# Nanobody mutations against 5-carboxymethyl-2-hydroxymuconate isomerase

A lone phenylalanine stands out among the acidic and small nonpolar residues of this largely helical site. The target was 5-carboxymethyl-2-hydroxymuconate isomerase from Robiginitomaculaceae, and the binder was a 114-residue nanobody. All structures were modelled, and all effects on binding were computed from those models rather than measured.

Target sequence: MPHIIVEHSKGIAKTLYIQRLLGHLHEAAMAMPALPTGGIRTRAQSFERYRVGDGVLGREFIYITVRIGQGREDATKREIGDVLFKVLTDFTKEHFDAGNPLSLGLELQEIKKDWTWKKNNIHDIIKGTSNG

Starting nanobody: QVQLVESGGGLVQAEGSLRLSCLVSGDSFDPYFMGWYRQAPGKQREFVARISLVDIIHYADSVRGRFTISKDNSKKTLYLQMGSLQPEDTAVYYCRLIYFGSYWGQGTQVTVSS

Numbering runs sequentially along each chain, without an antibody scheme. Every candidate was made by mutating the reference, meaning the best design up to that point, which at first was the starting nanobody.

## Y99K and F100T

In the binder's CDR3, Tyr99 grazed target Asp90, while Phe100 lay against target His24, Asp90 and Phe91. With Y99K and F100T introduced, predicted affinity fell, and neither was kept. The model could not place this candidate reliably. Threonine may be too short and polar to cover Phe91, though the lysine could also have contributed.

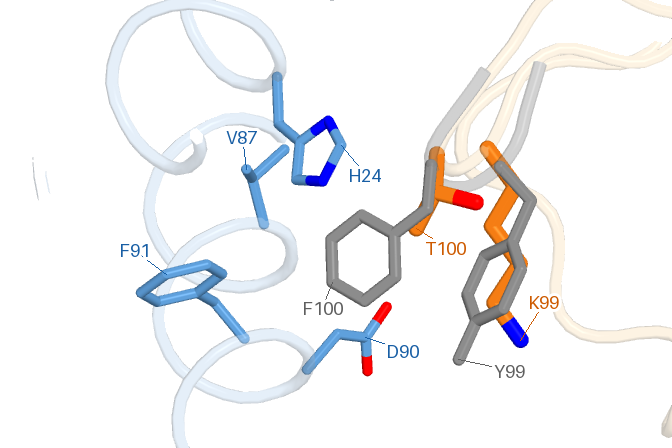
Y99K and F100T are shown by target His24, Val87, Asp90 and Phe91, with old side chains gray, new ones orange and target residues blue. Dashes in these pictures mark polar contacts in a single prediction; the description keeps to bonds found in a majority of the models.

## R50Y, I98M and S102Y

Binder Arg50, in CDR2, touched target Ala31 and hydrogen-bonded to its backbone. In CDR3, Ile98 rested on target Glu27, and the Ser102 backbone bonded to that glutamate. The mutations likely made the binder neither tighter nor looser, so the reference stood. Tyr50 met target Pro33 and hydrogen-bonded to Glu79, Met98 reached Glu27 and Ala28, and Tyr102 only brushed Glu27 and Ala31. Gains and losses may have cancelled.

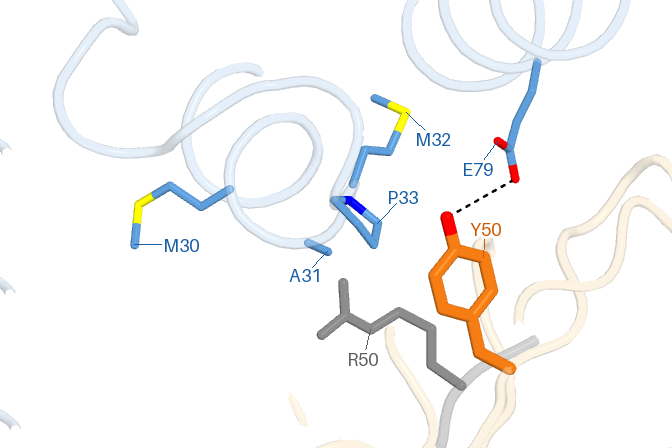
R50Y is shown with target Ala31, Met32, Pro33 and Glu79.

## V54Y

Binder Val54, in CDR2, sat against target Glu79 and Asp82. Benchmarked against the reference, the V54Y candidate ranked about equally for predicted binding and was not kept. The ring lay on target Asp82 and Val83, and binder Arg96 gained a salt bridge to target Glu27. Binder Leu53 lost its contact with Val83, however, suggesting that the tyrosine partly took over a neighbour's job.

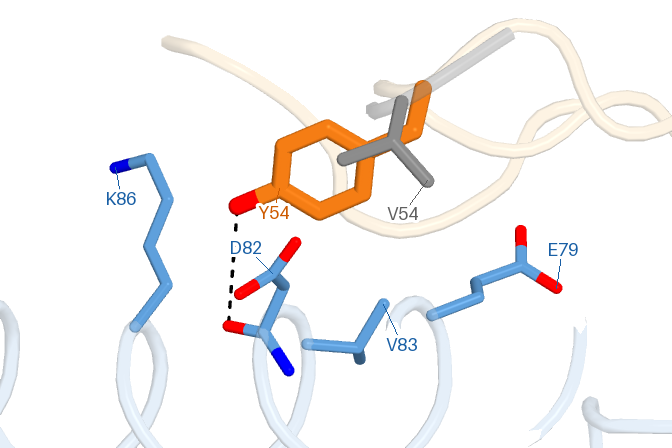
V54Y is shown beside target Glu79, Asp82, Val83 and Lys86.

## Y32R and F33L

In CDR1, binder Tyr32 covered target Lys86, Val87 and Asp90 and hydrogen-bonded to the aspartate. Binder Phe33 contacted target Ala31, Met32 and Val83. The computed result was a large loss in binding, and the pair was dropped. No dependable pose emerged. Both rings had left largely nonpolar surfaces, and arginine may have been repelled by Lys86, but the effects could not be separated.

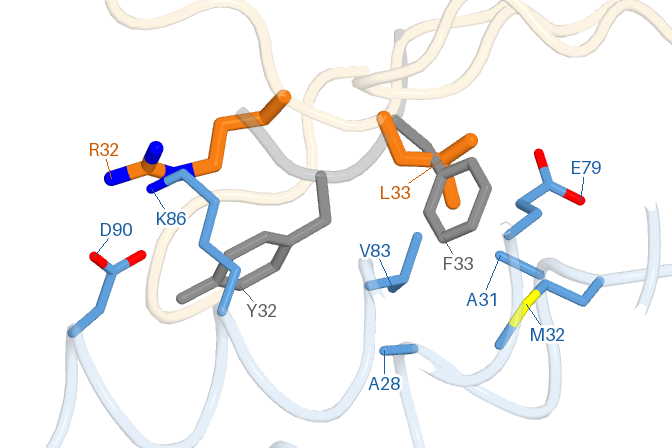
Y32R and F33L are overlaid on the reference pose, near target Ala31, Met32, Val83, Lys86 and Asp90.

## S52D and L53W

Binder Ser52 touched and hydrogen-bonded to target Glu79, and its CDR2 neighbour Leu53 leaned on target Val83 and Lys86. With both replaced, modelled affinity dropped, leaving the reference in place. The binding geometry became uncertain. Aspartate would bring a negative charge up to Glu79, and tryptophan might crowd the helix; either could account for the decline.

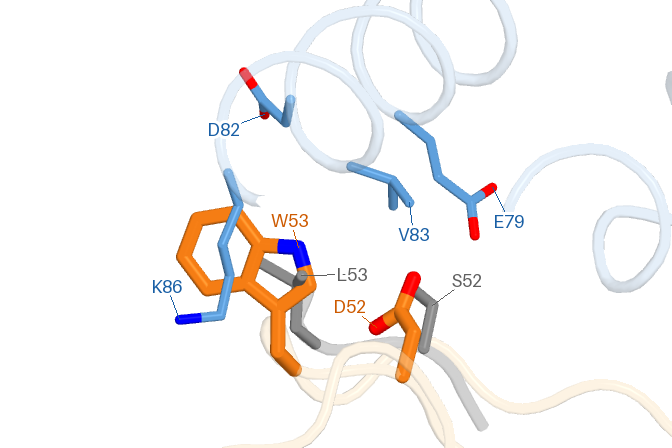
S52D and L53W are shown with target Glu79, Asp82, Val83 and Lys86.

## F33Y, V54M and Y99E

Binder Phe33 had covered target Ala31, Met32 and Val83, Val54 had met Glu79 and Asp82, and Tyr99 had skimmed Asp90. These mutations likely made a much looser binder and were discarded. The candidate had no trustworthy pose. A hydroxyl in the nonpolar patch and a glutamate near target Asp90 were both plausible liabilities, though neither was tested alone.

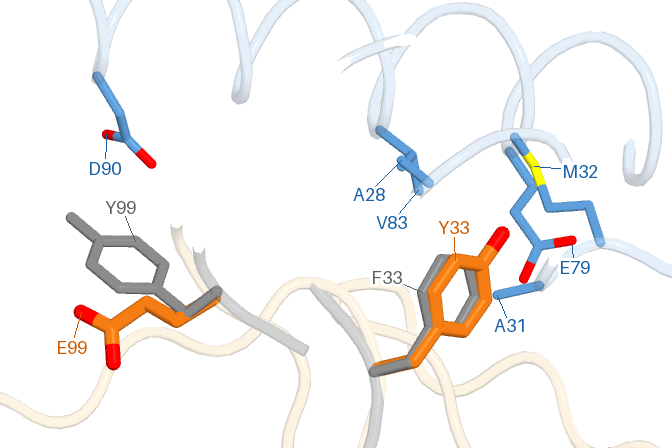
F33Y and Y99E are overlaid on the reference pose, with target Ala31, Met32, Val83 and Asp90.

## R50F, F100T and G101K

Binder Arg50 bonded to the target Ala31 backbone, Phe100 covered His24, Asp90 and Phe91, and the Gly101 backbone bonded to Glu27. The candidate ranked below the reference for predicted binding and was set aside. Its placement was unresolved. A second decline involving Thr100 added to the suspicion against it, although removing a glycine could also have strained CDR3.

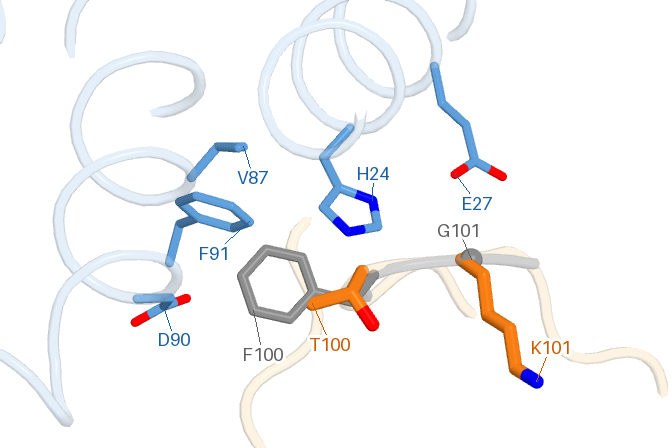
F100T and G101K are overlaid on the reference pose, by target His24, Glu27, Asp90 and Phe91.

## D30G, H58F and S102G

Binder Asp30, in CDR1, lightly touched target Lys86. His58, in CDR2, rested on target Pro33, and the Ser102 backbone bonded to Glu27. The calculation showed a large loss in binding, so nothing carried forward. No convincing complex formed in the model. The new glycines may have loosened the loops, but the original contacts did not explain so steep a fall.

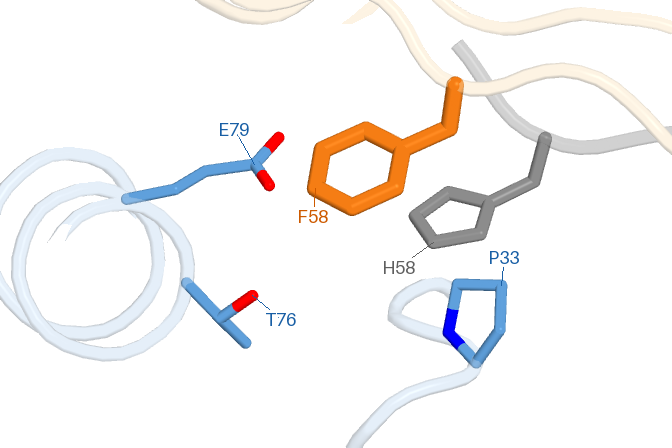
H58F is shown near target Pro33, Thr76 and Glu79.

## F33I

Binder Phe33 spanned target Ala31, Met32 and Val83. With F33I introduced alone, predicted affinity held steady, and the reference kept its phenylalanine. Isoleucine retained contact only with Ala31. An aromatic ring was apparently dispensable here, and a smaller nonpolar side chain could suffice.

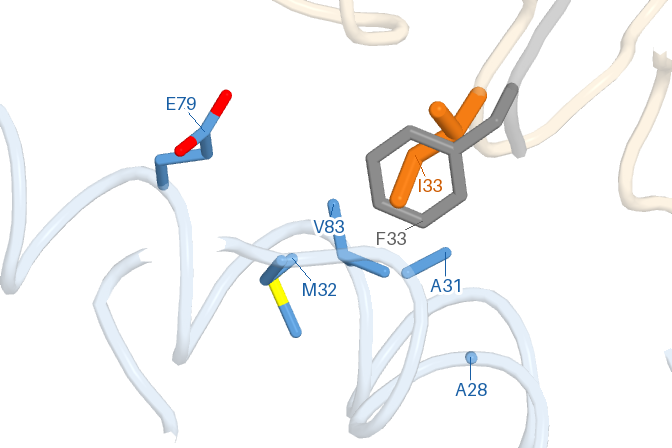
F33I is shown with target Ala28, Ala31, Met32 and Val83.

## F100Y

Binder Phe100 nestled against target His24, Asp90 and Phe91. F100Y likely made the binder far looser and was rejected. The model no longer settled on a pose. Since only a hydroxyl had been added, this spot may lack room for the extra length, or may bury the polar group without a suitable partner.

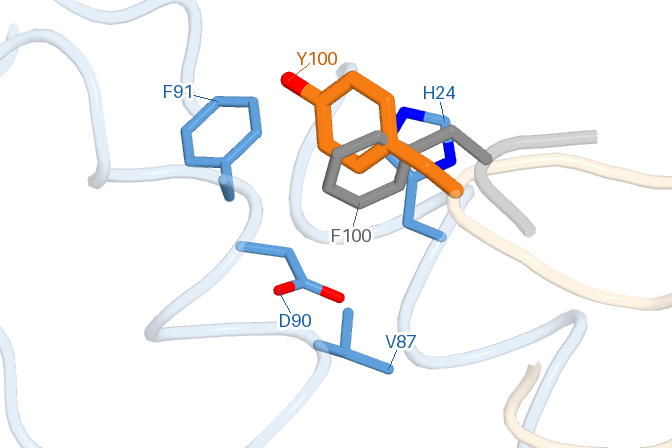
F100Y is shown among target His24, Val87, Asp90 and Phe91.

## S52R

Binder Ser52 made a close hydrogen bond with target Glu79. The S52R candidate ranked far below the reference for computed binding and was not retained. It could not be positioned with confidence. Arginine complements glutamate in charge, but was probably too large for this gap. Together with the aspartate candidate, this suggested a preference for a small, neutral residue.

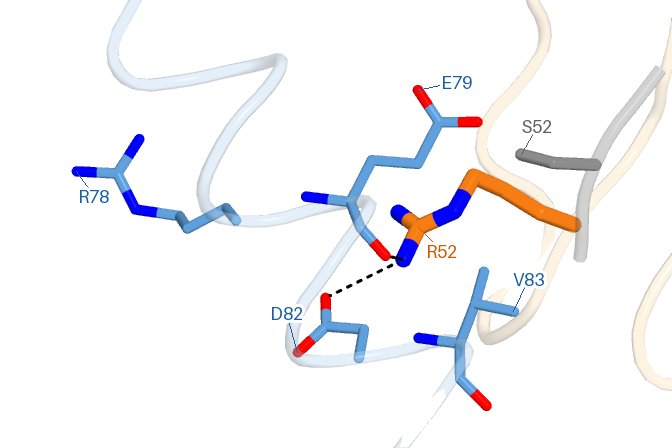
S52R is shown beside target Arg78, Glu79, Asp82 and Val83.

## F29I, R50Y and F100L

Binder Phe29, in CDR1, had no persistent target contact. Arg50 bonded to target Ala31, and Phe100 covered His24, Asp90 and Phe91. The result was a predicted gain in binding, and this candidate became the reference.

Ile29 remained off the interface, Tyr50 rested on target Pro33, and Leu100 kept the phenylalanine's partners. Binder Arg96 gained a salt bridge and Ser102 a hydrogen bond to target Glu27, while Tyr32 stopped packing against Asp90. A compact leucine may have let CDR3 settle closer to Glu27, but no single mutation could be credited.

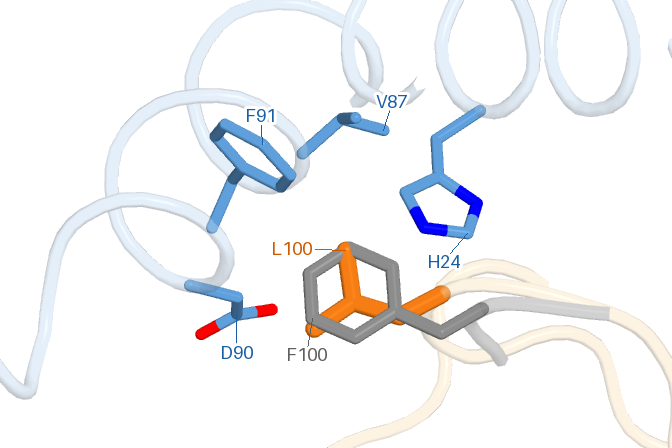
F100L is shown among target His24, Val87, Asp90 and Phe91.

## Y50R and I56T

In the new reference, binder Tyr50 touched target Pro33, and Ile56, also in CDR2, lay on target Ala75 and Glu79. With Y50R and I56T introduced, modelled affinity rose, and both were carried forward.

Arg50 recovered its bond to the target Ala31 backbone, and Thr56 hydrogen-bonded to Glu79 while still packing against it. Binder Tyr32 and Ile98 regained packing on target Asp90 and Glu27, respectively. Contact faded between binder Gln44 and target Ser130, as did the packing of Ser52 on Glu79 and Leu53 on Lys86. Giving the carbonyl and carboxylate their own donors plausibly outweighed those losses, though the mutations' shares were unknown.

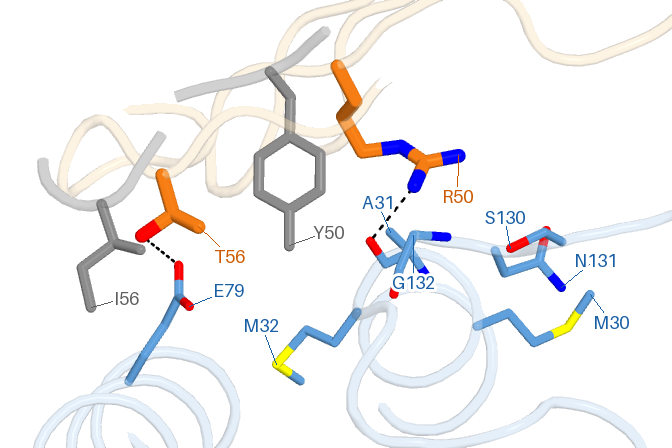
Y50R and I56T are shown with target Ala31, Met32, Glu79 and Ser130 to Gly132.

## Y32L, F33W and R96Q

Binder Tyr32 bonded to target Asp90 and covered Lys86 and Val87, while Phe33 now reached Ala28 as well as Ala31, Met32 and Val83. Arg96, in CDR3, formed the salt bridge with target Glu27. The mutations likely made a much looser binder, and all were dropped. No reliable arrangement was found. Losing the tyrosine hydroxyl, losing the positive charge or overfilling position 33 could each have mattered.

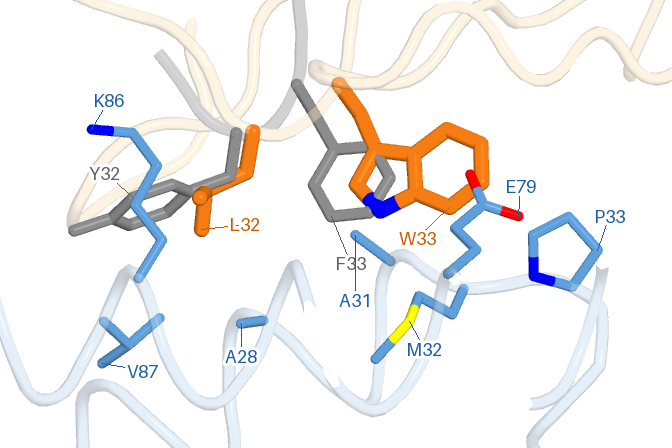
Y32L and F33W are shown with target Ala28, Ala31, Met32, Lys86 and Val87.

## V54Y on the updated reference

Binder Val54 now touched only target Glu79. The V54Y candidate ranked above the reference for predicted binding and replaced it. Tyrosine stretched across target Glu79, Asp82 and Val83, and binder Leu53 regained Lys86. The same mutation had been neutral before F29I, I56T and F100L were present. This time the ring kept Glu79 and displaced no neighbouring contact, which may explain the difference.

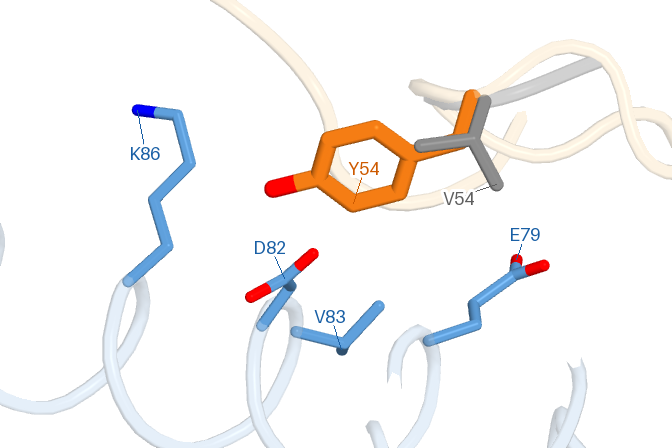
V54Y is shown along target Glu79, Asp82, Val83 and Lys86.

## T56G and H58Y

Binder Thr56 hydrogen-bonded to target Glu79, and His58 rested on target Pro33. The computed result was a loss in binding, so the reference was retained. Gly56 scarcely reached Glu79, and binder Tyr54 also lost contact with it. Tyr58 kept Pro33 and added its own bond to Glu79, which apparently could not compensate.

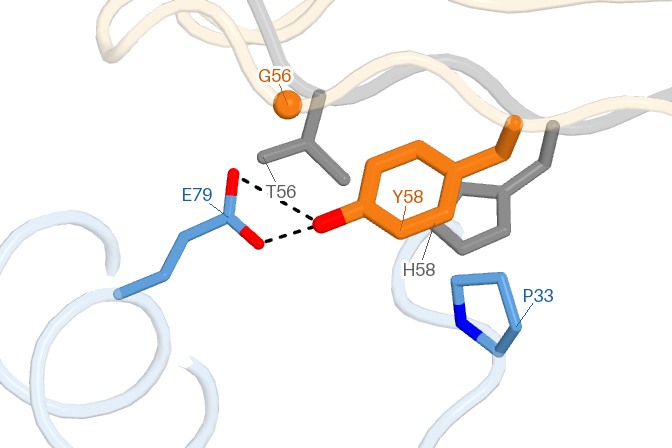
T56G and H58Y are shown with target Pro33 and Glu79.

## The resulting design

The best design carried F29I, V54Y, I56T and F100L, with position 50 back to arginine. It was predicted to bind far better than the starting nanobody, with a confidently modelled interface.

Final nanobody: QVQLVESGGGLVQAEGSLRLSCLVSGDSIDPYFMGWYRQAPGKQREFVARISLYDTIHYADSVRGRFTISKDNSKKTLYLQMGSLQPEDTAVYYCRLIYLGSYWGQGTQVTVSS

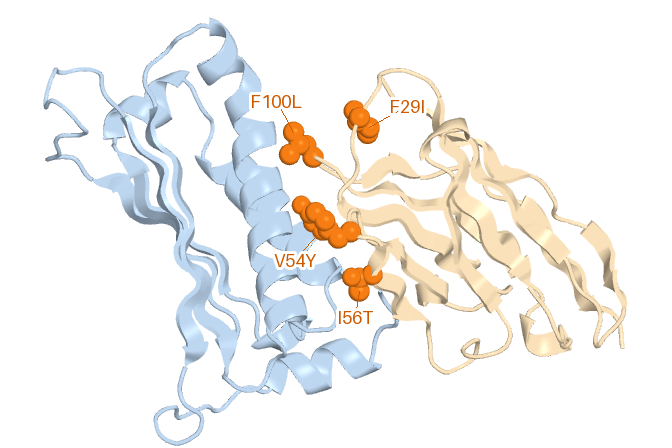
The final complex shows the target in pale blue, the binder in pale orange and side chains that differ from the start as orange spheres.

## What the target wants

The predictions favored nonpolar cover for the target's hydrophobic patches. Binder position 100, against target His24 and Phe91, suited leucine or phenylalanine. Position 33, over target Ala31 and Met32, accepted phenylalanine or isoleucine. Tyr54 helped along target Glu79, Asp82 and Val83, but only in the later background.

They also favored well-fitted partners for the target's acids: small hydroxyl side chains at binder positions 52 and 56 for Glu79, Arg96 and Ser102 for Glu27, and Tyr32 for Asp90. Binder Arg50 supplied a donor to the target Ala31 backbone, although tyrosine was tolerated there. These roles rested largely on modelled contacts and combined mutations.

The clearest choices to avoid were tyrosine at binder position 100 and arginine at 52, each of which sharply weakened predicted binding on its own. Threonine at 100, new acids facing target Glu79 or Asp90, new loop glycines and replacements for binder Tyr32 were also disfavored, though only in combination with other mutations.